# Editing an antibody Fv against a Moorena SPOR domain-containing protein

A helical histidine, lying within reach of both antibody chains, marks the modelled binding site on this SPOR domain-containing protein from Moorena. All structures and outcomes here are computed, and none of these antibodies has been made or assayed.

Target: MSYSQRLYPWALIRLLPKMQRMVVRRFRNRSDAEGHLQALKRLMPDEKFIIIFDLPDPMEGESTDDESTDEES

Starting Fv: VH: QVQLVQSGAEVKKPGASVKVSCKASGYTFIRRYIHWVRQAPGQGLEWMGWIRPNFGYTNYAQKFQGRVTMTRDTSISTAYMELSRLRSDDTAVYYCARFTAVDPDNYSLALDYWGQGTLVTVSS VL: DIQMTQSPSSLSASVGDRVTITCRASQSIYDVLNWYQQKPGKAPKLLIYAASSLQSGVPSRFSGSGSGTDFTLTISSLQPEDFATYYCQQSYSSPWTFGQGTKVEIK

Here is the predicted structure of the unmutated complex.
Amino acid sequence: MSYSQRLYPWALIRLLPKMQRMVVRRFRNRSDAEGHLQALKRLMPDEKFIIIFDLPDPMEGESTDDESTDEES
Amino acid sequence: QVQLVQSGAEVKKPGASVKVSCKASGYTFIRRYIHWVRQAPGQGLEWMGWIRPNFGYTNYAQKFQGRVTMTRDTSISTAYMELSRLRSDDTAVYYCARFTAVDPDNYSLALDYWGQGTLVTVSS
Amino acid sequence: DIQMTQSPSSLSASVGDRVTITCRASQSIYDVLNWYQQKPGKAPKLLIYAASSLQSGVPSRFSGSGSGTDFTLTISSLQPEDFATYYCQQSYSSPWTFGQGTKVEIK
Repeated sequence: MSYSQRLYPWALIRLLPKMQRMVVRRFRNRSDAEGHLQALKRLMPDEKFIIIFDLPDPMEGESTDDESTDEES
Repeated sequence: QVQLVQSGAEVKKPGASVKVSCKASGYTFIRRYIHWVRQAPGQGLEWMGWIRPNFGYTNYAQKFQGRVTMTRDTSISTAYMELSRLRSDDTAVYYCARFTAVDPDNYSLALDYWGQGTLVTVSS
Repeated sequence: DIQMTQSPSSLSASVGDRVTITCRASQSIYDVLNWYQQKPGKAPKLLIYAASSLQSGVPSRFSGSGSGTDFTLTISSLQPEDFATYYCQQSYSSPWTFGQGTKVEIK
């Protein structure tokens, strides 16, 4: 949705029943994602959380026809 | 729009109990934890615990374990905090505050809306 | 328990001043640190969450920084409505703990 997705490639994900998932928060570095994960697990021990590295496609600017930066906005 | 409205001030004797209410409006009550925080006169803020209104699950700070009971009534969107065996050093303003939802939009790990506070005075 | 120590305990400043308040955690809390503003007789108000994220509706003159154990709240140009007490708070580990507060007074 926002430019923050490009600047914050580490995503903290909540795993939901039936293979669903939800982005909880994005982070610039993995260490802060781990800190938040640890805090959430203490508050919500029955919930499942993971951290993934998730970058959107690069913005088209200089070479290929890859127009990935506008794909879902 | 989001509001937490607490019950009025109370004066209690040592050994009694007090029950403070916190009525929520402007959001889906069962989707956000309610935390209780107190502040003694001239002092800082002290976290007491939380309640998850959906199923009534609670977590209390160790200091209050055995004396505090947090409950809710989902039909009227109201959370309650009861503190028993009151002592003079329980004199404080007691706040309810809204926390991170269990659902998708905000896991800020913070208290984003607070009630107006309830003064509880414990004196002989 | 994680202790949160704020500095200074109080300060005097004039409208327009840049104000800096620090908060130190007794152990790493990563960026799981919040800042609240409290005016006399009022409930606290969330300003900053996750060390540096500005809460909706909070003026952009407020900013936060830090990770690990050392954190800073900055008010770039103090306004009359900013005279209050400021609290940091960690929500990394139970029990959640607050700093002792920093009172910002009019000079």

The prefixes H: and L: mark heavy- and light-chain residues, numbered sequentially rather than by an antibody scheme; target residues have no prefix. Each mutant is built on and compared with the incumbent, the best design so far.

## CDR-H2, CDR-L2 and CDR-H3

The first edit, H:arginine 52 to glutamine, replaces a CDR-H2 residue salt-bridged to Glu47. The mutant ranks worse. It cannot be placed reliably on the target, plausibly because a neutral amide cannot reproduce the charge pair.

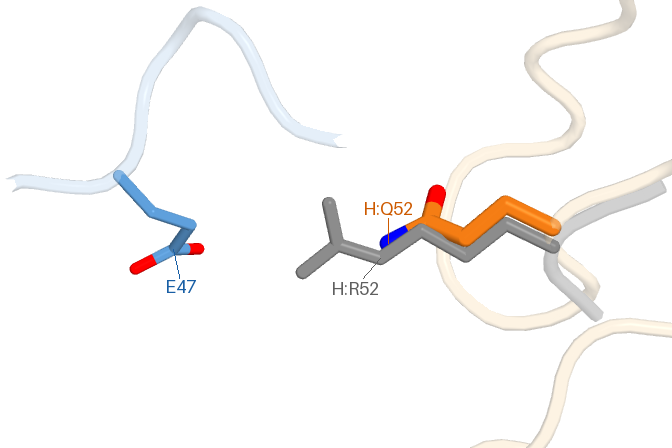
H:arginine 52 to glutamine near Glu47, overlaid on the earlier pose, with the old side chain gray, the new orange and the target blue. Here and below, any dashes link polar atoms that lie close in one sampled model; the discussion ignores those that don't recur across predictions.

In CDR-L2, L:serine 53 to arginine alters a hydrogen-bond partner of Arg25. The ranking hardly moves. L:Arg53 lies against Arg25 and hydrogen-bonds to the Arg26 backbone, a gain that repulsion between like charges may cancel.

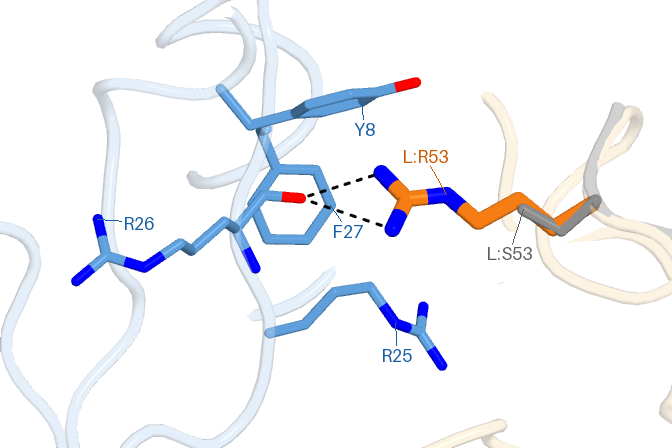
L:serine 53 to arginine, with Tyr8, Arg25, Arg26 and Phe27.

The next mutant combines H:tyrosine 57 to lysine in CDR-H2 with H:alanine 101 to proline in CDR-H3. The tyrosine has no lasting target contact, and the alanine grazes Met44. The pair ranks better and becomes the incumbent. H:Lys57 makes no persistent contact here, while H:Pro101 rests on Met44. H:Tyr107 shifts its hydrogen bond from Arg14 to His36 and now lies against Arg25 and His36. Proline may stiffen the loop usefully, though neither edit is tested alone.

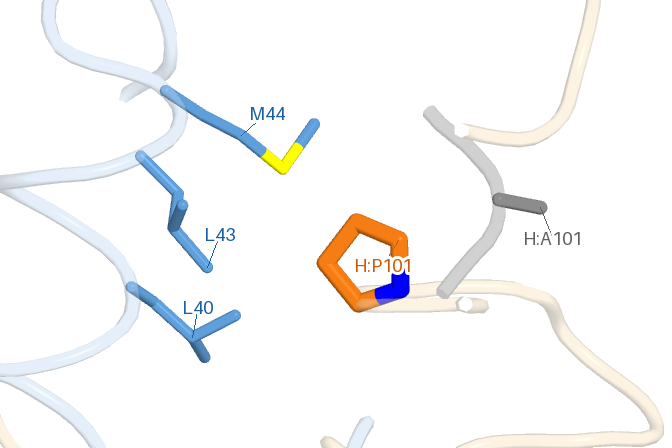
H:alanine 101 to proline beside Leu40, Leu43 and Met44, with the old binder overlaid on the new pose.

## The light chain along the helix

L:tyrosine 92 to arginine replaces a CDR-L3 ring that covers Gly35, Gln38 and Arg42, with hydrogen bonds to the latter two. This mutant ranks far worse, and no dependable pose emerges. Glycine leaves a flat patch on the helix that probably suits a ring better than a flexible cation, especially beside Arg42.

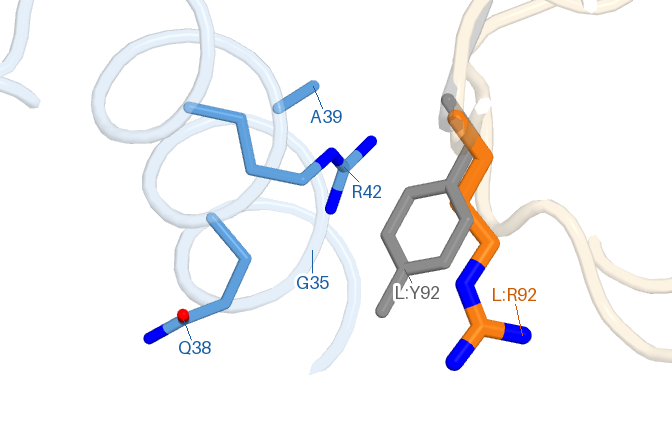
L:tyrosine 92 to arginine, with Gly35, Gln38, Ala39 and Arg42.

In CDR-L1, L:aspartate 31 to valine removes a carboxylate that hydrogen-bonds to His36 and sits against the like-charged Asp32. The result ranks worse. Valine contacts Phe27 and Asp32, the bond to His36 is lost, and H:Tyr107 rearranges its contacts. That bond seems to outweigh any relief from repulsion.

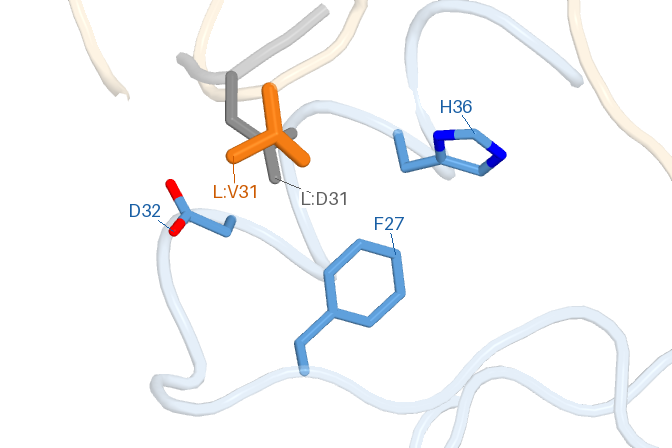
L:aspartate 31 to valine, with Phe27, Asp32 and His36.

L:tyrosine 30 to phenylalanine comes with the framework edit L:tyrosine 49 to lysine. The first ring lies on Ser31 and Gly35, and the second brushes Arg25. Together the edits rank worse. L:Phe30 keeps both contacts, L:Lys49 holds none, and packing is lost between L:Tyr92 and Gln38 and between L:Trp96 and Leu43. Positive charge near Arg25 could be responsible, though this mutant cannot separate the two edits.

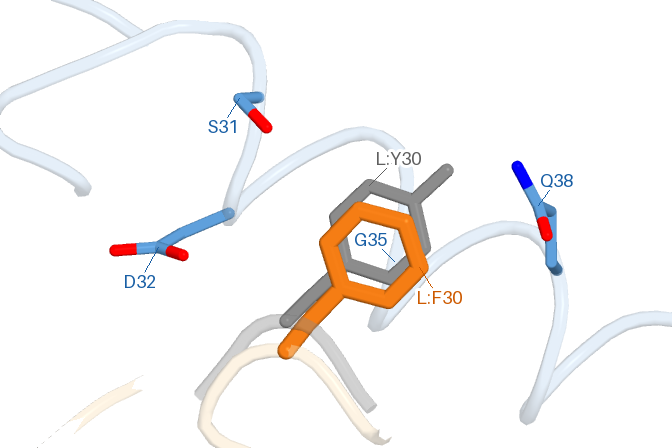
L:tyrosine 30 to phenylalanine, with Ser31, Asp32, Gly35 and Gln38.

L:tyrosine 30 to proline takes the aromatic ring off Ser31 and Gly35, while L:serine 93 to threonine enlarges a residue just reaching Arg42. The mutant ranks about level with the incumbent. Proline retains only Gly35, threonine settles against Arg42, and L:Tyr92 loses its hydrogen bond to Gln38. Gains and losses may balance.

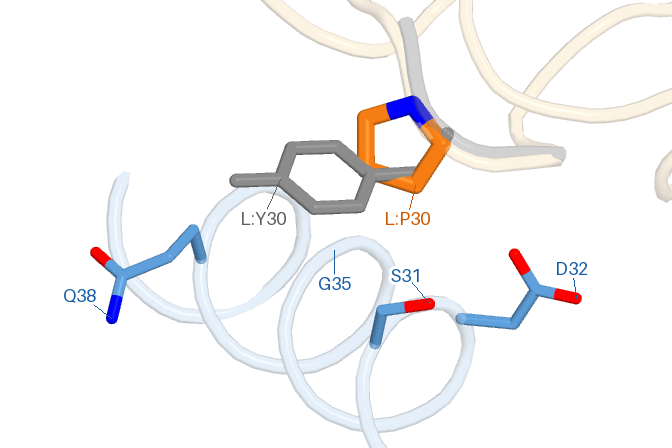
L:tyrosine 30 to proline, with Ser31, Asp32, Gly35 and Gln38.

## CDR-H3 and the surroundings of His36

H:leucine 111 to phenylalanine changes a CDR-H3 residue with no sustained target contact. It ranks better and is carried forward. The phenylalanine also stays clear of the target, so contacts do not explain the gain; it may brace the loop or the pairing of the chains.

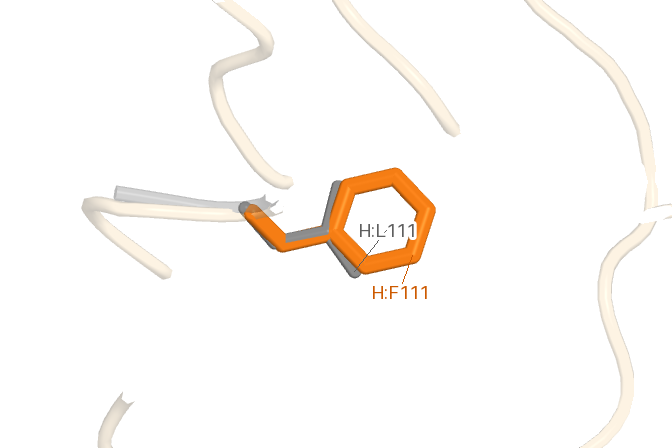
H:leucine 111 to phenylalanine, with no target residue near enough to draw.

L:valine 32 to glutamate puts a charge where a small CDR-L1 hydrophobe meets His36. The mutant ranks worse. Glutamate touches and hydrogen-bonds to His36, but among other shifts, L:Asp31 loses its bond to His36 and L:Ser53 its bond to Arg25. The adjacent carboxylates may compete for the histidine.

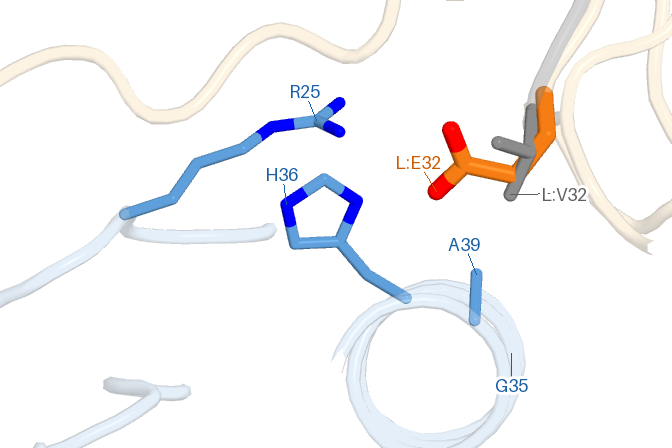
L:valine 32 to glutamate, with Arg25, Gly35, His36 and Ala39.

H:tyrosine 107 to proline is paired with L:valine 32 to isoleucine. Both old residues touch His36; the tyrosine also hydrogen-bonds to it and reaches Val24, Arg25 and Leu40. The ranking is essentially unchanged. Proline makes no stable contact, and isoleucine stays on His36. Either the tyrosine contributes less than its contacts suggest, or isoleucine compensates.

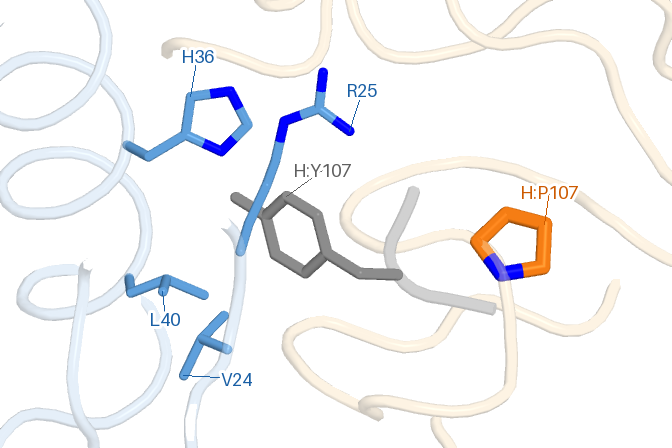
H:tyrosine 107 to proline, with Val24, Arg25, His36 and Leu40.

H:proline 101 to asparagine replaces a residue resting on Leu43 and Met44, while L:alanine 50 to aspartate replaces one skimming Arg25 and His36. This pair ranks about the same. Asparagine disengages, whereas aspartate forms a salt bridge with Arg25 and a hydrogen bond to His36. The polar gain plausibly offsets the lost hydrophobic packing.

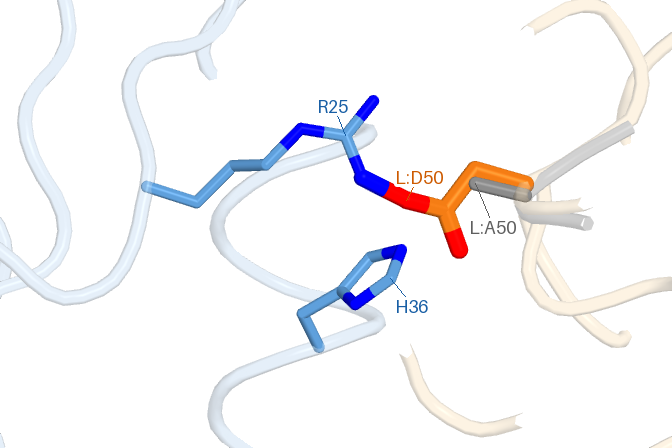
L:alanine 50 to aspartate, with Arg25 and His36.

## The helix face and neighbouring strand

H:proline 104 to arginine accompanies L:tyrosine 92 to threonine. The proline sits on Met22, and the tyrosine spans Gly35, Gln38 and Arg42. The combination ranks far worse and has no trustworthy pose. Loss of the ring would fit the earlier result at L:Tyr92, although a charge beside Met22 may also cost.

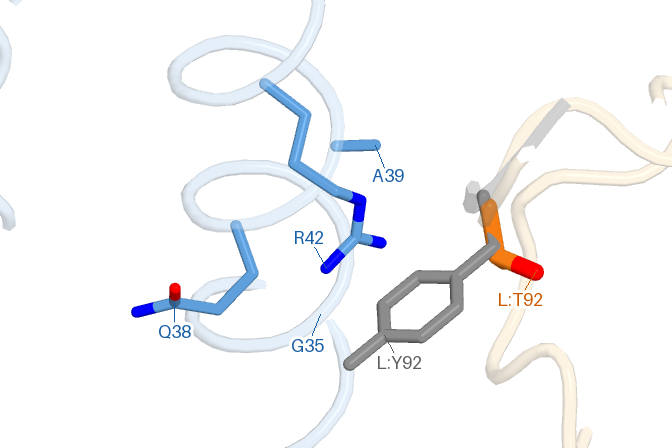
L:tyrosine 92 to threonine, with Gly35, Gln38, Ala39 and Arg42.

H:phenylalanine 99 to leucine and L:valine 32 to isoleucine alter the residues against Leu43 and His36, respectively. Ranking better, this mutant becomes the incumbent. Both contacts persist, L:Asp31 gains a salt bridge to Arg25, and the H:Val102 backbone hydrogen-bonds to Arg14. H:Pro101 leaves Leu43, and L:Ser53 and L:Ser67 lose their hydrogen bonds to the target. A subtly better fit is plausible, but neither edit can take sole credit.

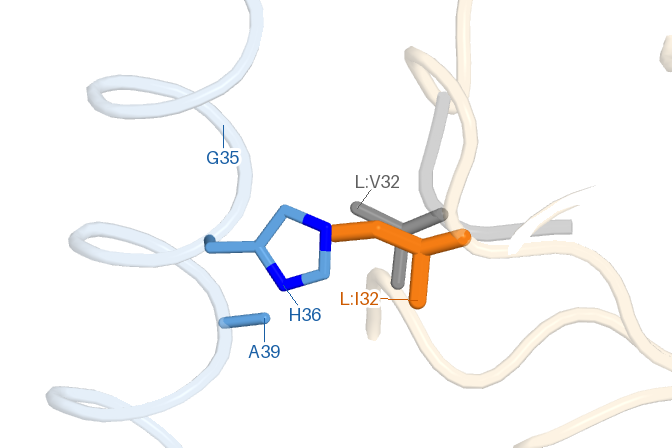
L:valine 32 to isoleucine, with Gly35, His36 and Ala39.

L:tyrosine 92 to phenylalanine removes the hydroxyl that bonds to Gln38. The ranking holds steady, and the incumbent keeps tyrosine. Phenylalanine still covers Gly35, Gln38 and Arg42, and its backbone still bonds to Arg42, suggesting that the ring matters more than the hydroxyl.

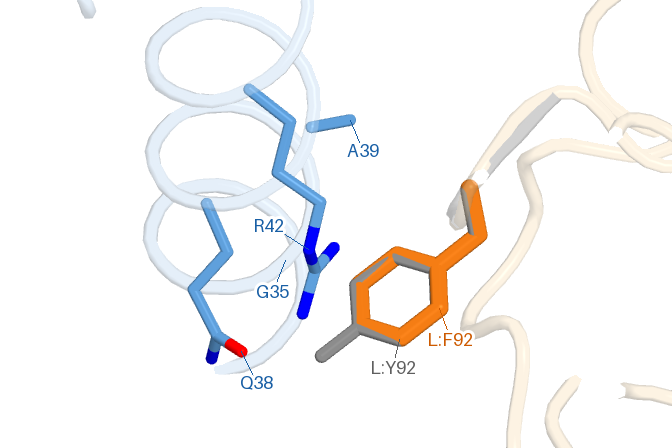
L:tyrosine 92 to phenylalanine, with Gly35, Gln38, Ala39 and Arg42.

H:tyrosine 107 to glycine comes with L:serine 91 to arginine in CDR-L3. The tyrosine contacts Val24, Arg25, His36 and Leu40, and the serine just reaches Ala39. This pair ranks far worse and cannot be placed with confidence. Since proline at H:107 is tolerated alongside L:Ile32, glycine's flexibility or arginine's bulk near Ala39 is a likelier cause than loss of the ring alone.

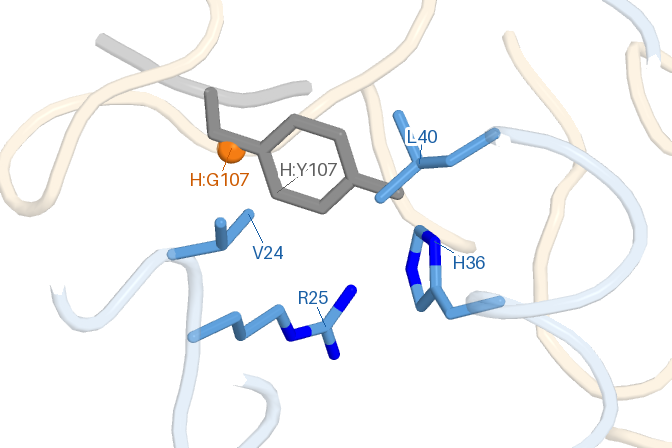
H:tyrosine 107 to glycine, with Val24, Arg25, His36 and Leu40.

L:isoleucine 32 to leucine moves the branch point of a side chain lying against His36. The mutant ranks far worse. Leucine keeps His36 and adds Gly35, so lost contact is not the explanation. Branching farther from the backbone may crowd the helix, where valine and isoleucine fit.

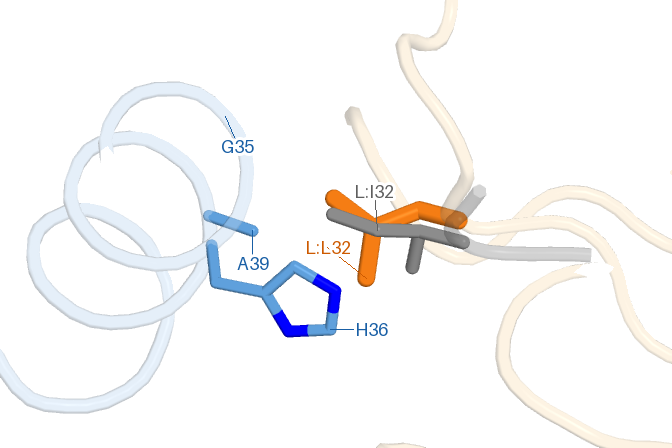
L:isoleucine 32 to leucine, with Gly35, His36 and Ala39.

## The interface as a whole

Best design overall: VH: QVQLVQSGAEVKKPGASVKVSCKASGYTFIRRYIHWVRQAPGQGLEWMGWIRPNFGKTNYAQKFQGRVTMTRDTSISTAYMELSRLRSDDTAVYYCARLTPVDPDNYSLAFDYWGQGTLVTVSS VL: DIQMTQSPSSLSASVGDRVTITCRASQSIYDILNWYQQKPGKAPKLLIYAASSLQSGVPSRFSGSGSGTDFTLTISSLQPEDFATYYCQQSYSSPWTFGQGTKVEIK

It carries H:Lys57, H:Leu99, H:Pro101, H:Phe111 and L:Ile32 and ranks far better than the start. Its modelled interface is moderately confident and includes a salt bridge from H:Lys57 to Asp46.

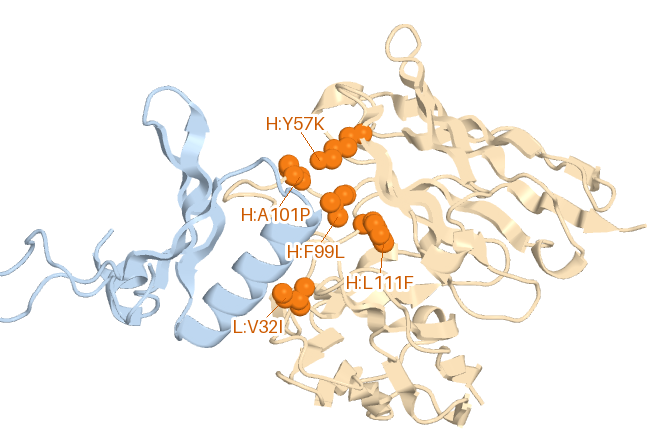
The final complex, with the target pale blue, the binder pale orange and the changed side chains as orange spheres.

The predictions favor an aromatic ring at L:92 over Gly35, a beta-branched hydrophobe at L:32 against His36, and aspartate at L:31 bonding to that histidine. On the heavy chain they favor nonpolar CDR-H3 residues over Leu40, Leu43 and Met44, arginine over glutamine at H:52, and phenylalanine at H:111 behind the interface. They disfavor glutamate or leucine at L:32, valine at L:31, and loss of the ring at L:92.